Researcher: The starting design is a nanobody against the HTH-type transcriptional regulator sinR from Clostridia.

Target: MMNIGNVIKKYRKELGYTQEEMANRLGVTTPAVNKWENGNSNPDIELLAPIARLLHISLDTLLSFRENLTDLEIEEMIHKMDKMFSEEGFEKTYQWAVNTIKEYSNCNLLIWQIAVMLDSRRIIGMCENPDRYDEQINSWYEMALSDKDEKIQHYAADSLFGFYLRKKNYEMAEKYLNYFSDYDPMKKVKQGQLYMKQGKKRRGI

Starting nanobody: QLQLVESGGGLVQAGGSMRLSCAASRNIIFMEMGWHRQAPGKQRELVAKILYGKPLYADSVKGRFTISRDNTKNTVYLQMNSLKVEDTAVYYCAALALGSLETYWGQGTQVTVSS

A model of the two together, with the target as the first chain:
């Protein structure tokens, strides 16, 4: 993330303003502008809008803020995460995931995909104690399930169905089938999976 | 419920090229697609995988093999260049469905690289 001083310097130079010219237009001292650009201080909050107007940029650009991640940005983050499993190990990747979700806590599509990556990689044996992550992964699936977008709800419900099916909690797995329309052909497939697993349980498999 | 059908395998001389295809019976947008191979007497090993548009390769094939996907045709490709005798194996298409986390496998296609 670019800090505010670097953003100010970039757009000031693009407009051709000296630090002195910018300071004069803002009613501050030239040293104040210099301190901002070098990272030695931040502008007062009351100056953020005047600075953005002077530089012809939005407040979002000035603060390096993006309200929503694009699909491509999410894909790039998941790709980075996937490389981390082999390069950094599972536990470091998990800590990265916790911190990332804290930063992007409003993006349930990202949360779901991060949970899926951890879940899938623990299933194939990339961590020593896979069950230790059950509560957190389940919690992230439930967060995604609460989204208003029906597609994201479907993704989370599918994951929760699989989660409980793997835990042999067939009562809970069946609960998440109710998120699927009776007209969705995948619902019947999932019902069949549930019946098959219940049959294996009765036979001691 | 997902069916995967590989094609394009066969006999090729060392140094040659070959392209494998994997046709899926349904949409693959939210699937991690991949190619694995199993040489005689060895365990199945990952060759390449692609999640969305981002590929990842085994070290032994990096720079020689390219995985790609065409979601409009529900098809995944493996372009194999500079083939070596040790690339000889049955190549399997695999799909990990991101929702259910179930893995689906194709029947495999034989690739034989002669010296």
């Amino acid at each position: 993330m670019m800090n505010i001083g670097n953003v100010i310097k970039k757009y000031r130079k693009e407009l051709g303003y000296t630090q002195e010219e910018m300071a004069n237009r803002l009613g501050v001292t030239t040293p104040a502008v210099n301190k901002w650009e070098n990272g030695n201080s931040n502008p007062d909050i009351e100056l953020l809008a005047p600075i953005a107007r002077l530089l012809h940029i939005s407040l979002d650009t000035l603060l390096s803020f993006r309200e929503n991640l694009t699909d491509l940005e999410i894909e790039e983050m998941i790709h980075k995460m996937d490389k981390m499993f082999s390069e950094e190990g599972f536990e470091k990747t998990y800590q990265w995931a916790v911190n990332t979700i804290k930063e992007y806590s409003n993006c349930n599509l990202l949360i779901w995909q991060i949970a899926v990556m951890l879940d899938s990689r623990r299933i194939i044996g990339m961590c020593e104690n896979p069950d230790r992550y059950d509560e957190q992964i389940n919690s992230w699936y439930e967060m995604a399930l609460s989204d208003k977008d029906e597609k994201i709800q479907h993704y989370a419900a599918d994951s929760l169905f699989g989660f409980y099916l793997r835990k042999k909690n067939y009562e809970m797995a069946e609960k998440y089938l109710n998120y699927f329309s009776d007209y969705d052909p995948m619902k019947k497939v999932k019902q069949g999976q549930l019946y098959m697993k219940q049959g294996k349980k009765r036979r001691g498999i | 419920q997902l069916q995967l059908v590989e094609s394009g395998g066969g006999l090729v001389q060392a140094g040659g090229s070959m392209r494998l295809s994997c046709a899926a019976s349904r949409n693959i947008i939210f699937m991690e697609m991949g190619w694995h191979r199993q040489a005689p007497g060895k365990q199945r090993e990952l060759v390449a995988k692609i999640l969305y548009g981002k590929p990842l390769y085994a070290d032994s094939v990096k720079g020689r093999f390219t995985i790609s996907r065409d979601n409009t045709k529900n098809t995944v490709y493996l372009q194999m260049n500079s083939l070596k005798v040790e690339d000889t194996a049955v190549y399997y298409c695999a799909a990990l469905a991101l929702g259910s986390l179930e893995t689906y496998w194709g029947q495999g296609t034989q690739v034989t690289v002669s010296s």

How does it sit on the target?

Modeller: Every structure and binding change here comes from a computer prediction, not a measurement. Residues are numbered sequentially along each chain, without an antibody scheme.

The nanobody lies across a helical surface. In CDR1, F30 rests against target Y155, and E32 forms a salt bridge with target R121. CDR2 meets target E75, H79, Q113 and M117. CDR3 covers the target helix from V116 to I123 and hydrogen-bonds to target S159, R166 and Q193. Each variant is compared with the parent sequence, meaning the best design so far.

Researcher: What does Y52->L do in CDR2?

Modeller: Binder Y52 lies against target E75 and Q113 and hydrogen-bonds to Q113. The swap is predicted to be very harmful. The variant cannot be placed reliably, so its contacts are unknown. Leucine lacks both the ring and the hydroxyl, and either loss could matter.

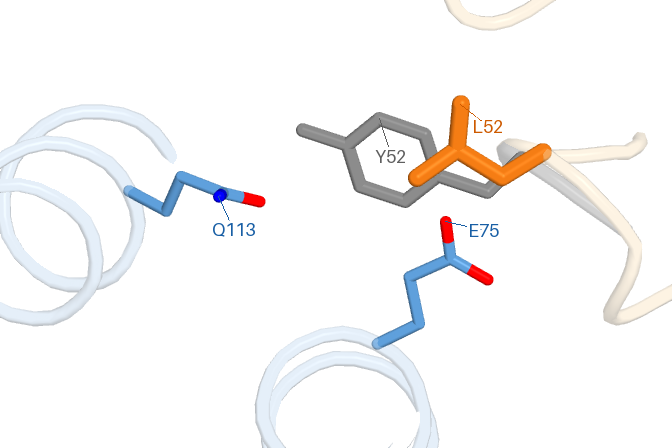
Y52->L overlaid on the parent's pose near target E75 and Q113, with the old side chain gray, the new one orange and target residues blue. Each close-up shows one of several predicted models, with close polar atoms joined by dashes; the text goes by what most predictions agree on, which may be fewer bonds.

Researcher: And L98->D, in CDR3?

Modeller: Binder L98 makes a hydrophobic contact with target V116. This variant comes out far behind in the prediction, with no dependable binding geometry. Aspartate probably pays a penalty for shedding water beside a nonpolar side chain.

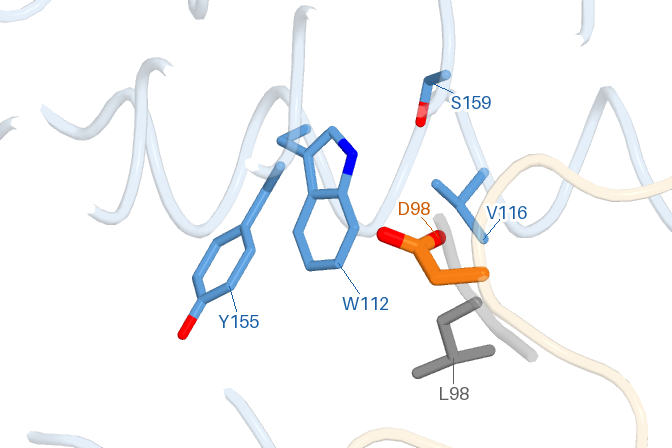
L98->D overlaid on the parent's pose, with target W112, V116, Y155 and S159.

Researcher: What about L96->N in the same loop?

Modeller: Binder L96 only grazes target S120 and R121. The swap is computed to be strongly unfavorable and leaves the nanobody's position uncertain. Such light contact doesn't explain the loss, though leucine may help support the loop's shape.

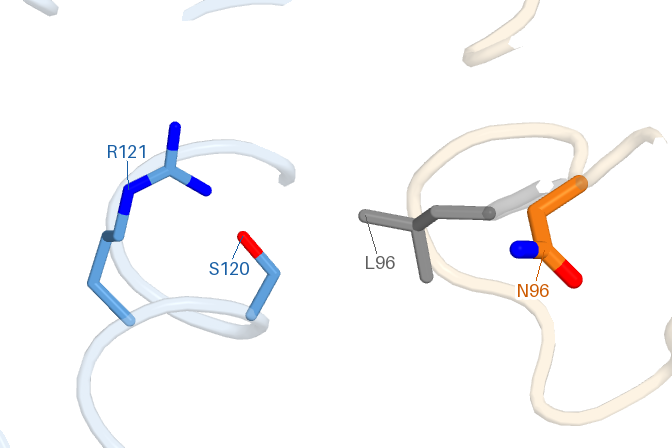
L96->N beside target S120 and R121.

Researcher: How does S100->Y fare?

Modeller: S100, also in CDR3, has a backbone hydrogen bond with target R166. The variant is a much poorer predicted binder, without a trustworthy placement. A bulky ring may not fit while the backbone stays where that bond needs it.

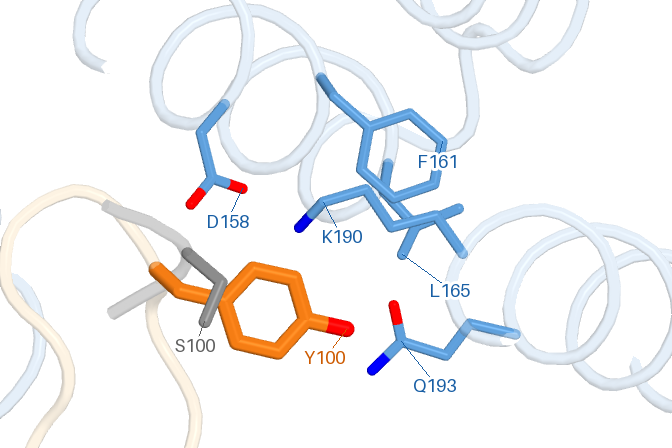
S100->Y overlaid on the parent's pose, with target D158, F161, L165, K190 and Q193.

Researcher: And its neighbour, L101->W?

Modeller: Binder L101 nestles against target D119, S120 and I123. Tryptophan is predicted to be very harmful. No reliable complex emerges, but a plausible reason is that its double ring is too large for the space leucine fills.

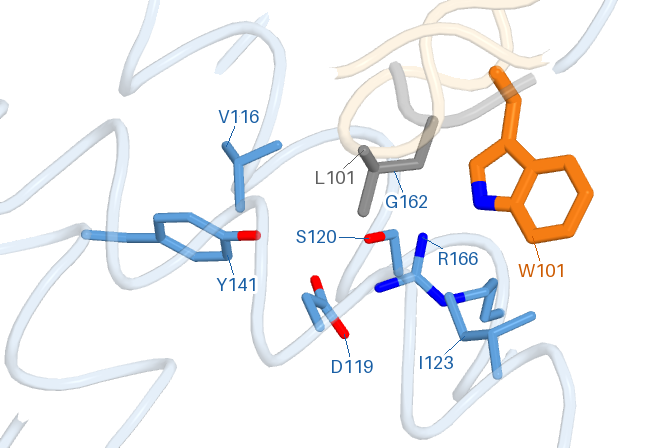
L101->W among target residues including D119, S120, I123 and R166.

Researcher: Back in CDR2, what happens with L51->F?

Modeller: Binder L51 leans on target M117. The variant comes out behind in the prediction, and its docking is uncertain. Phenylalanine is also hydrophobic, so the difficulty is probably its size or shape.

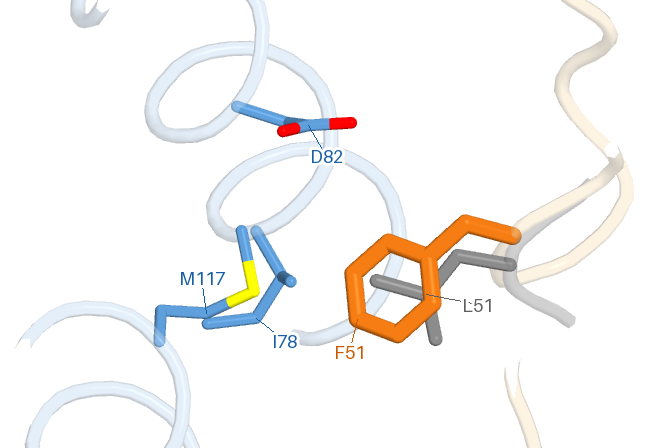
L51->F near target I78, D82 and M117.

Researcher: What does G99->P do in CDR3?

Modeller: Binder G99 hydrogen-bonds through its backbone to target S159. In this parent sequence, proline is computed to be strongly unfavorable. Proline restricts the backbone far more than glycine, but with no dependable structure, the cause remains open.

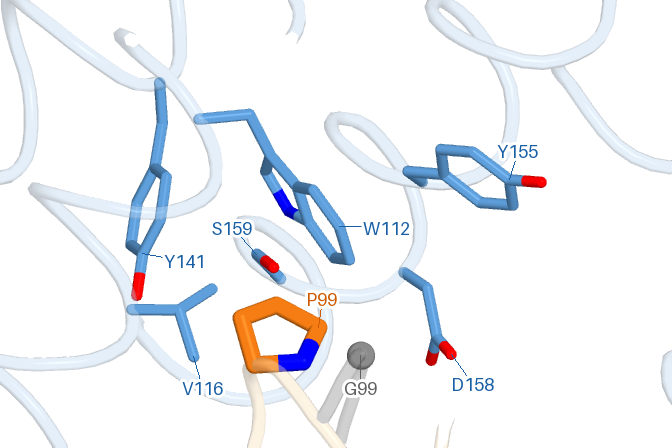
G99->P overlaid on the parent's pose, with target residues including W112, Y155, D158 and S159.

Researcher: And G99->A?

Modeller: This replaces the same glycine, with its backbone bond to target S159. The swap is predicted to be helpful. Alanine keeps that bond, adds one between the two backbones at S159, and touches target W112 and D158. Its methyl group probably fills a small gap and may steady the loop. A99 joins the parent sequence.

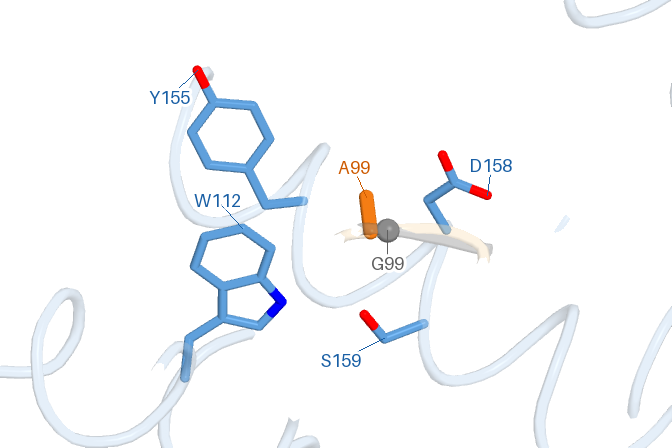
G99->A with target W112, Y155, D158 and S159.

Researcher: How about L101->V?

Modeller: Binder L101 contacts target D119, S120 and I123. The valine variant is a much poorer predicted binder. It still meets S120 and I123 but no longer reaches D119. Together with the tryptophan result, this suggests a site closely matched to leucine's length and shape.

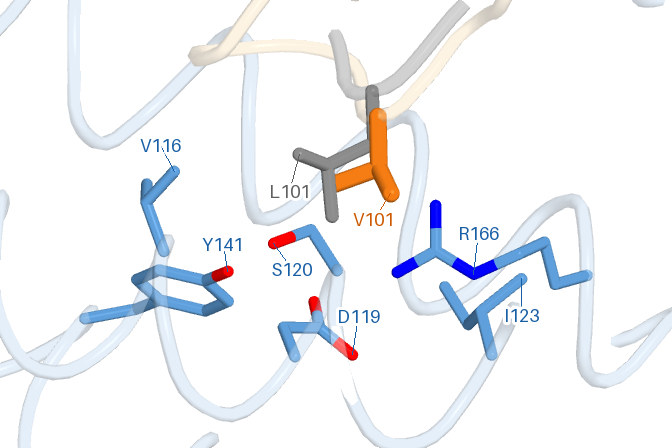
L101->V among target residues including V116, D119, S120 and I123.

Researcher: What comes of K54->R in CDR2?

Modeller: Binder K54 lies against target H79. The variant comes out ahead in the prediction. Arginine touches the same histidine, so the contacts don't explain the gain, although its flat guanidinium group might sit better against the ring. R54 is carried forward with A99.

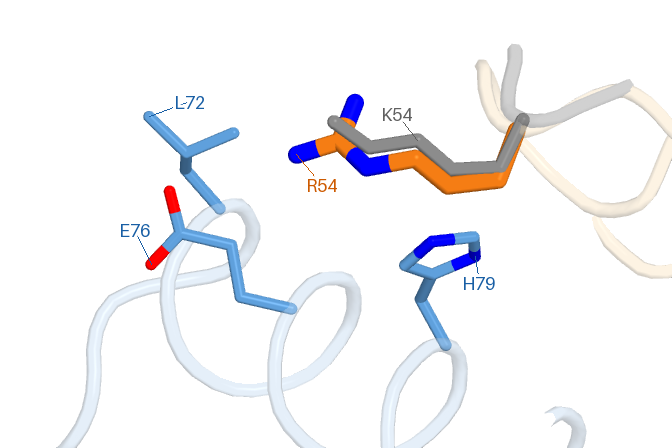
K54->R near target L72, E76 and H79.

Researcher: With those swaps in place, what does L98->D do?

Modeller: Binder L98 still rests on target V116. The swap is again predicted to be very harmful, with no clear placement. A loss in both backgrounds strengthens the inference that this spot needs a nonpolar partner.

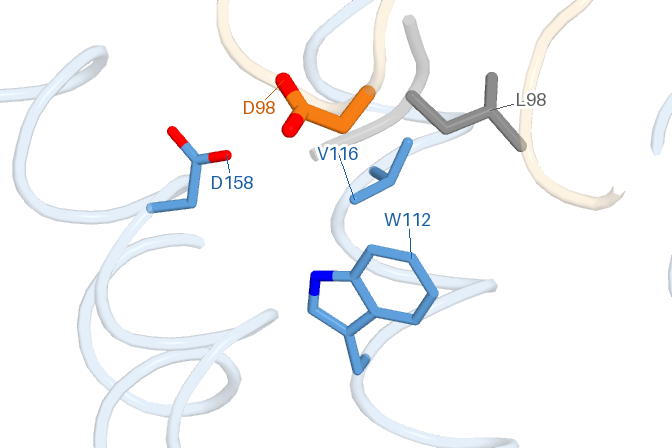
L98->D overlaid on the parent's pose, with target W112, V116 and D158.

Researcher: And Y52->F?

Modeller: Binder Y52 now lies against target E75 and I78, still hydrogen-bonded to Q113. Phenylalanine is computed to be strongly unfavorable, and the complex becomes uncertain. Only the hydroxyl is removed, which points to its hydrogen bonding as important. Leucine lacks that group too.

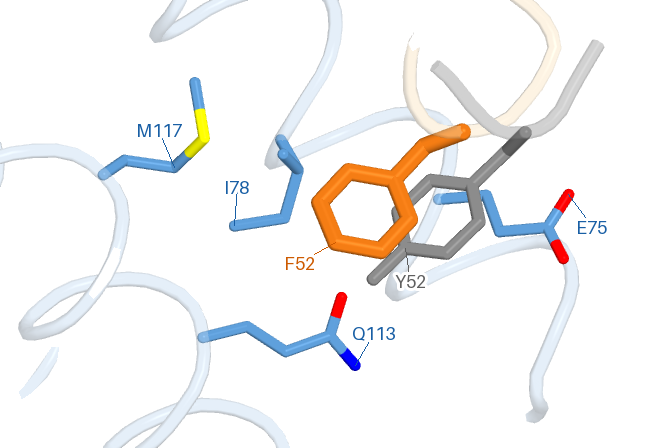
Y52->F overlaid on the parent's pose, with target E75, I78, Q113 and M117.

Researcher: In CDR1, how does R26->Y fare?

Modeller: Binder R26 just brushes target P185 and M186. The variant comes out far behind in the prediction. Tyrosine settles against M186, so the contacts don't account for the drop. Arginine's charge or its influence on the loop may matter.

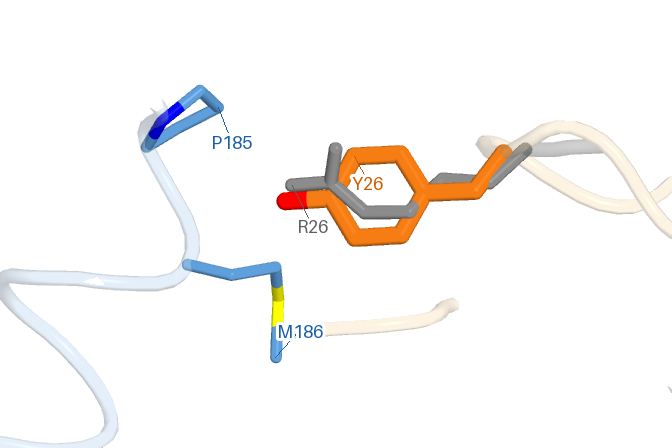
R26->Y beside target P185 and M186.

Researcher: What about I29->R in that loop?

Modeller: Binder I29 has no consistent contact with the target. The variant is a better predicted binder. Arginine forms a salt bridge with target D71, so the gain likely comes from a long, positive side chain reaching an acid that isoleucine cannot pair with. R29 enters the parent sequence.

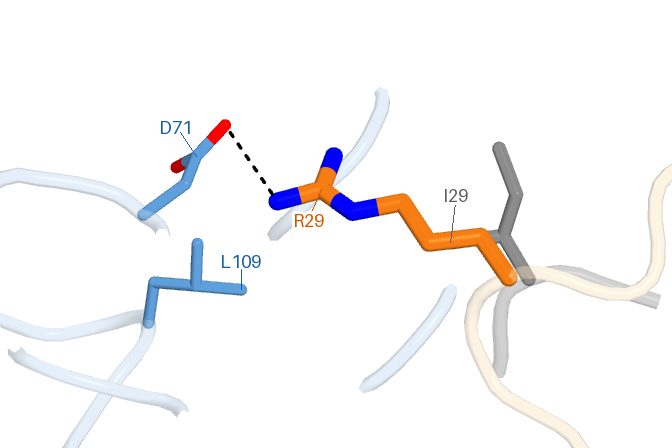
I29->R with target D71 and L109.

Researcher: And A99->P in CDR3?

Modeller: Binder A99 now touches target Y155 and D158 and keeps its backbone bonds to S159. The swap is predicted to be harmless, with no clear gain, so alanine stays. Proline retains those contacts and adds target W112, while binder L98 also picks up W112 and binder L101 picks up target V116. Extra contacts need not improve a prediction.

Proline's earlier loss therefore seems to depend on context. This variant also carries R29 and R54, which may help hold the complex together, though neither is isolated as the cause.

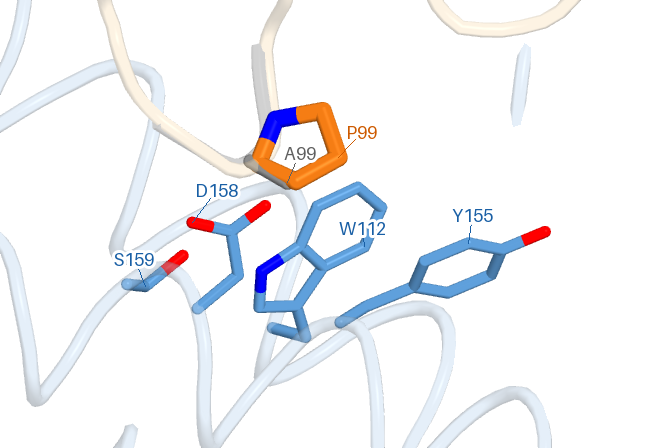
A99->P with target W112, Y155, D158 and S159.

Researcher: Which design is best overall?

Modeller: The one with I29->R + K54->R + G99->A, which comes out far ahead of the start in the prediction.

Its sequence is: QLQLVESGGGLVQAGGSMRLSCAASRNIRFMEMGWHRQAPGKQRELVAKILYGRPLYADSVKGRFTISRDNTKNTVYLQMNSLKVEDTAVYYCAALALASLETYWGQGTQVTVSS

Its interface is modelled with confidence. In this complex, binder R54 lies against target H79 and K83 and forms a salt bridge with target D82.

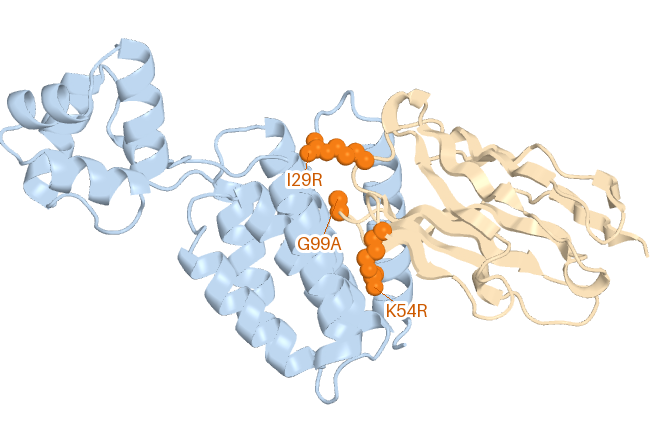
The whole final complex, with the target pale blue, the binder pale orange and the side chains changed by I29->R + K54->R + G99->A as orange spheres.

Researcher: So what does this target want from a binder?

Modeller: The predictions favor closely fitted nonpolar side chains supported by specific polar contacts. That means binder leucines at 51, 98 and 101, facing target M117, V116 and the D119 and S120 patch respectively, and tyrosine at 52 to hydrogen-bond with target Q113. Binder position 99 suits a compact side chain that preserves the backbone bonds to target S159: alanine, or proline in the final background. Arginines at binder 29 and 54 complement target D71 and D82. Binder F30, E32 and E102 also contact the target, but no variant tests them.

The predictions argue against aspartate at binder 98, bulky rings at 51, 100 or 101, shortening 101 to valine, and removing the hydroxyl at 52. They also favor keeping binder R26 and L96, where the swaps tried are costly even though those residues make little direct contact.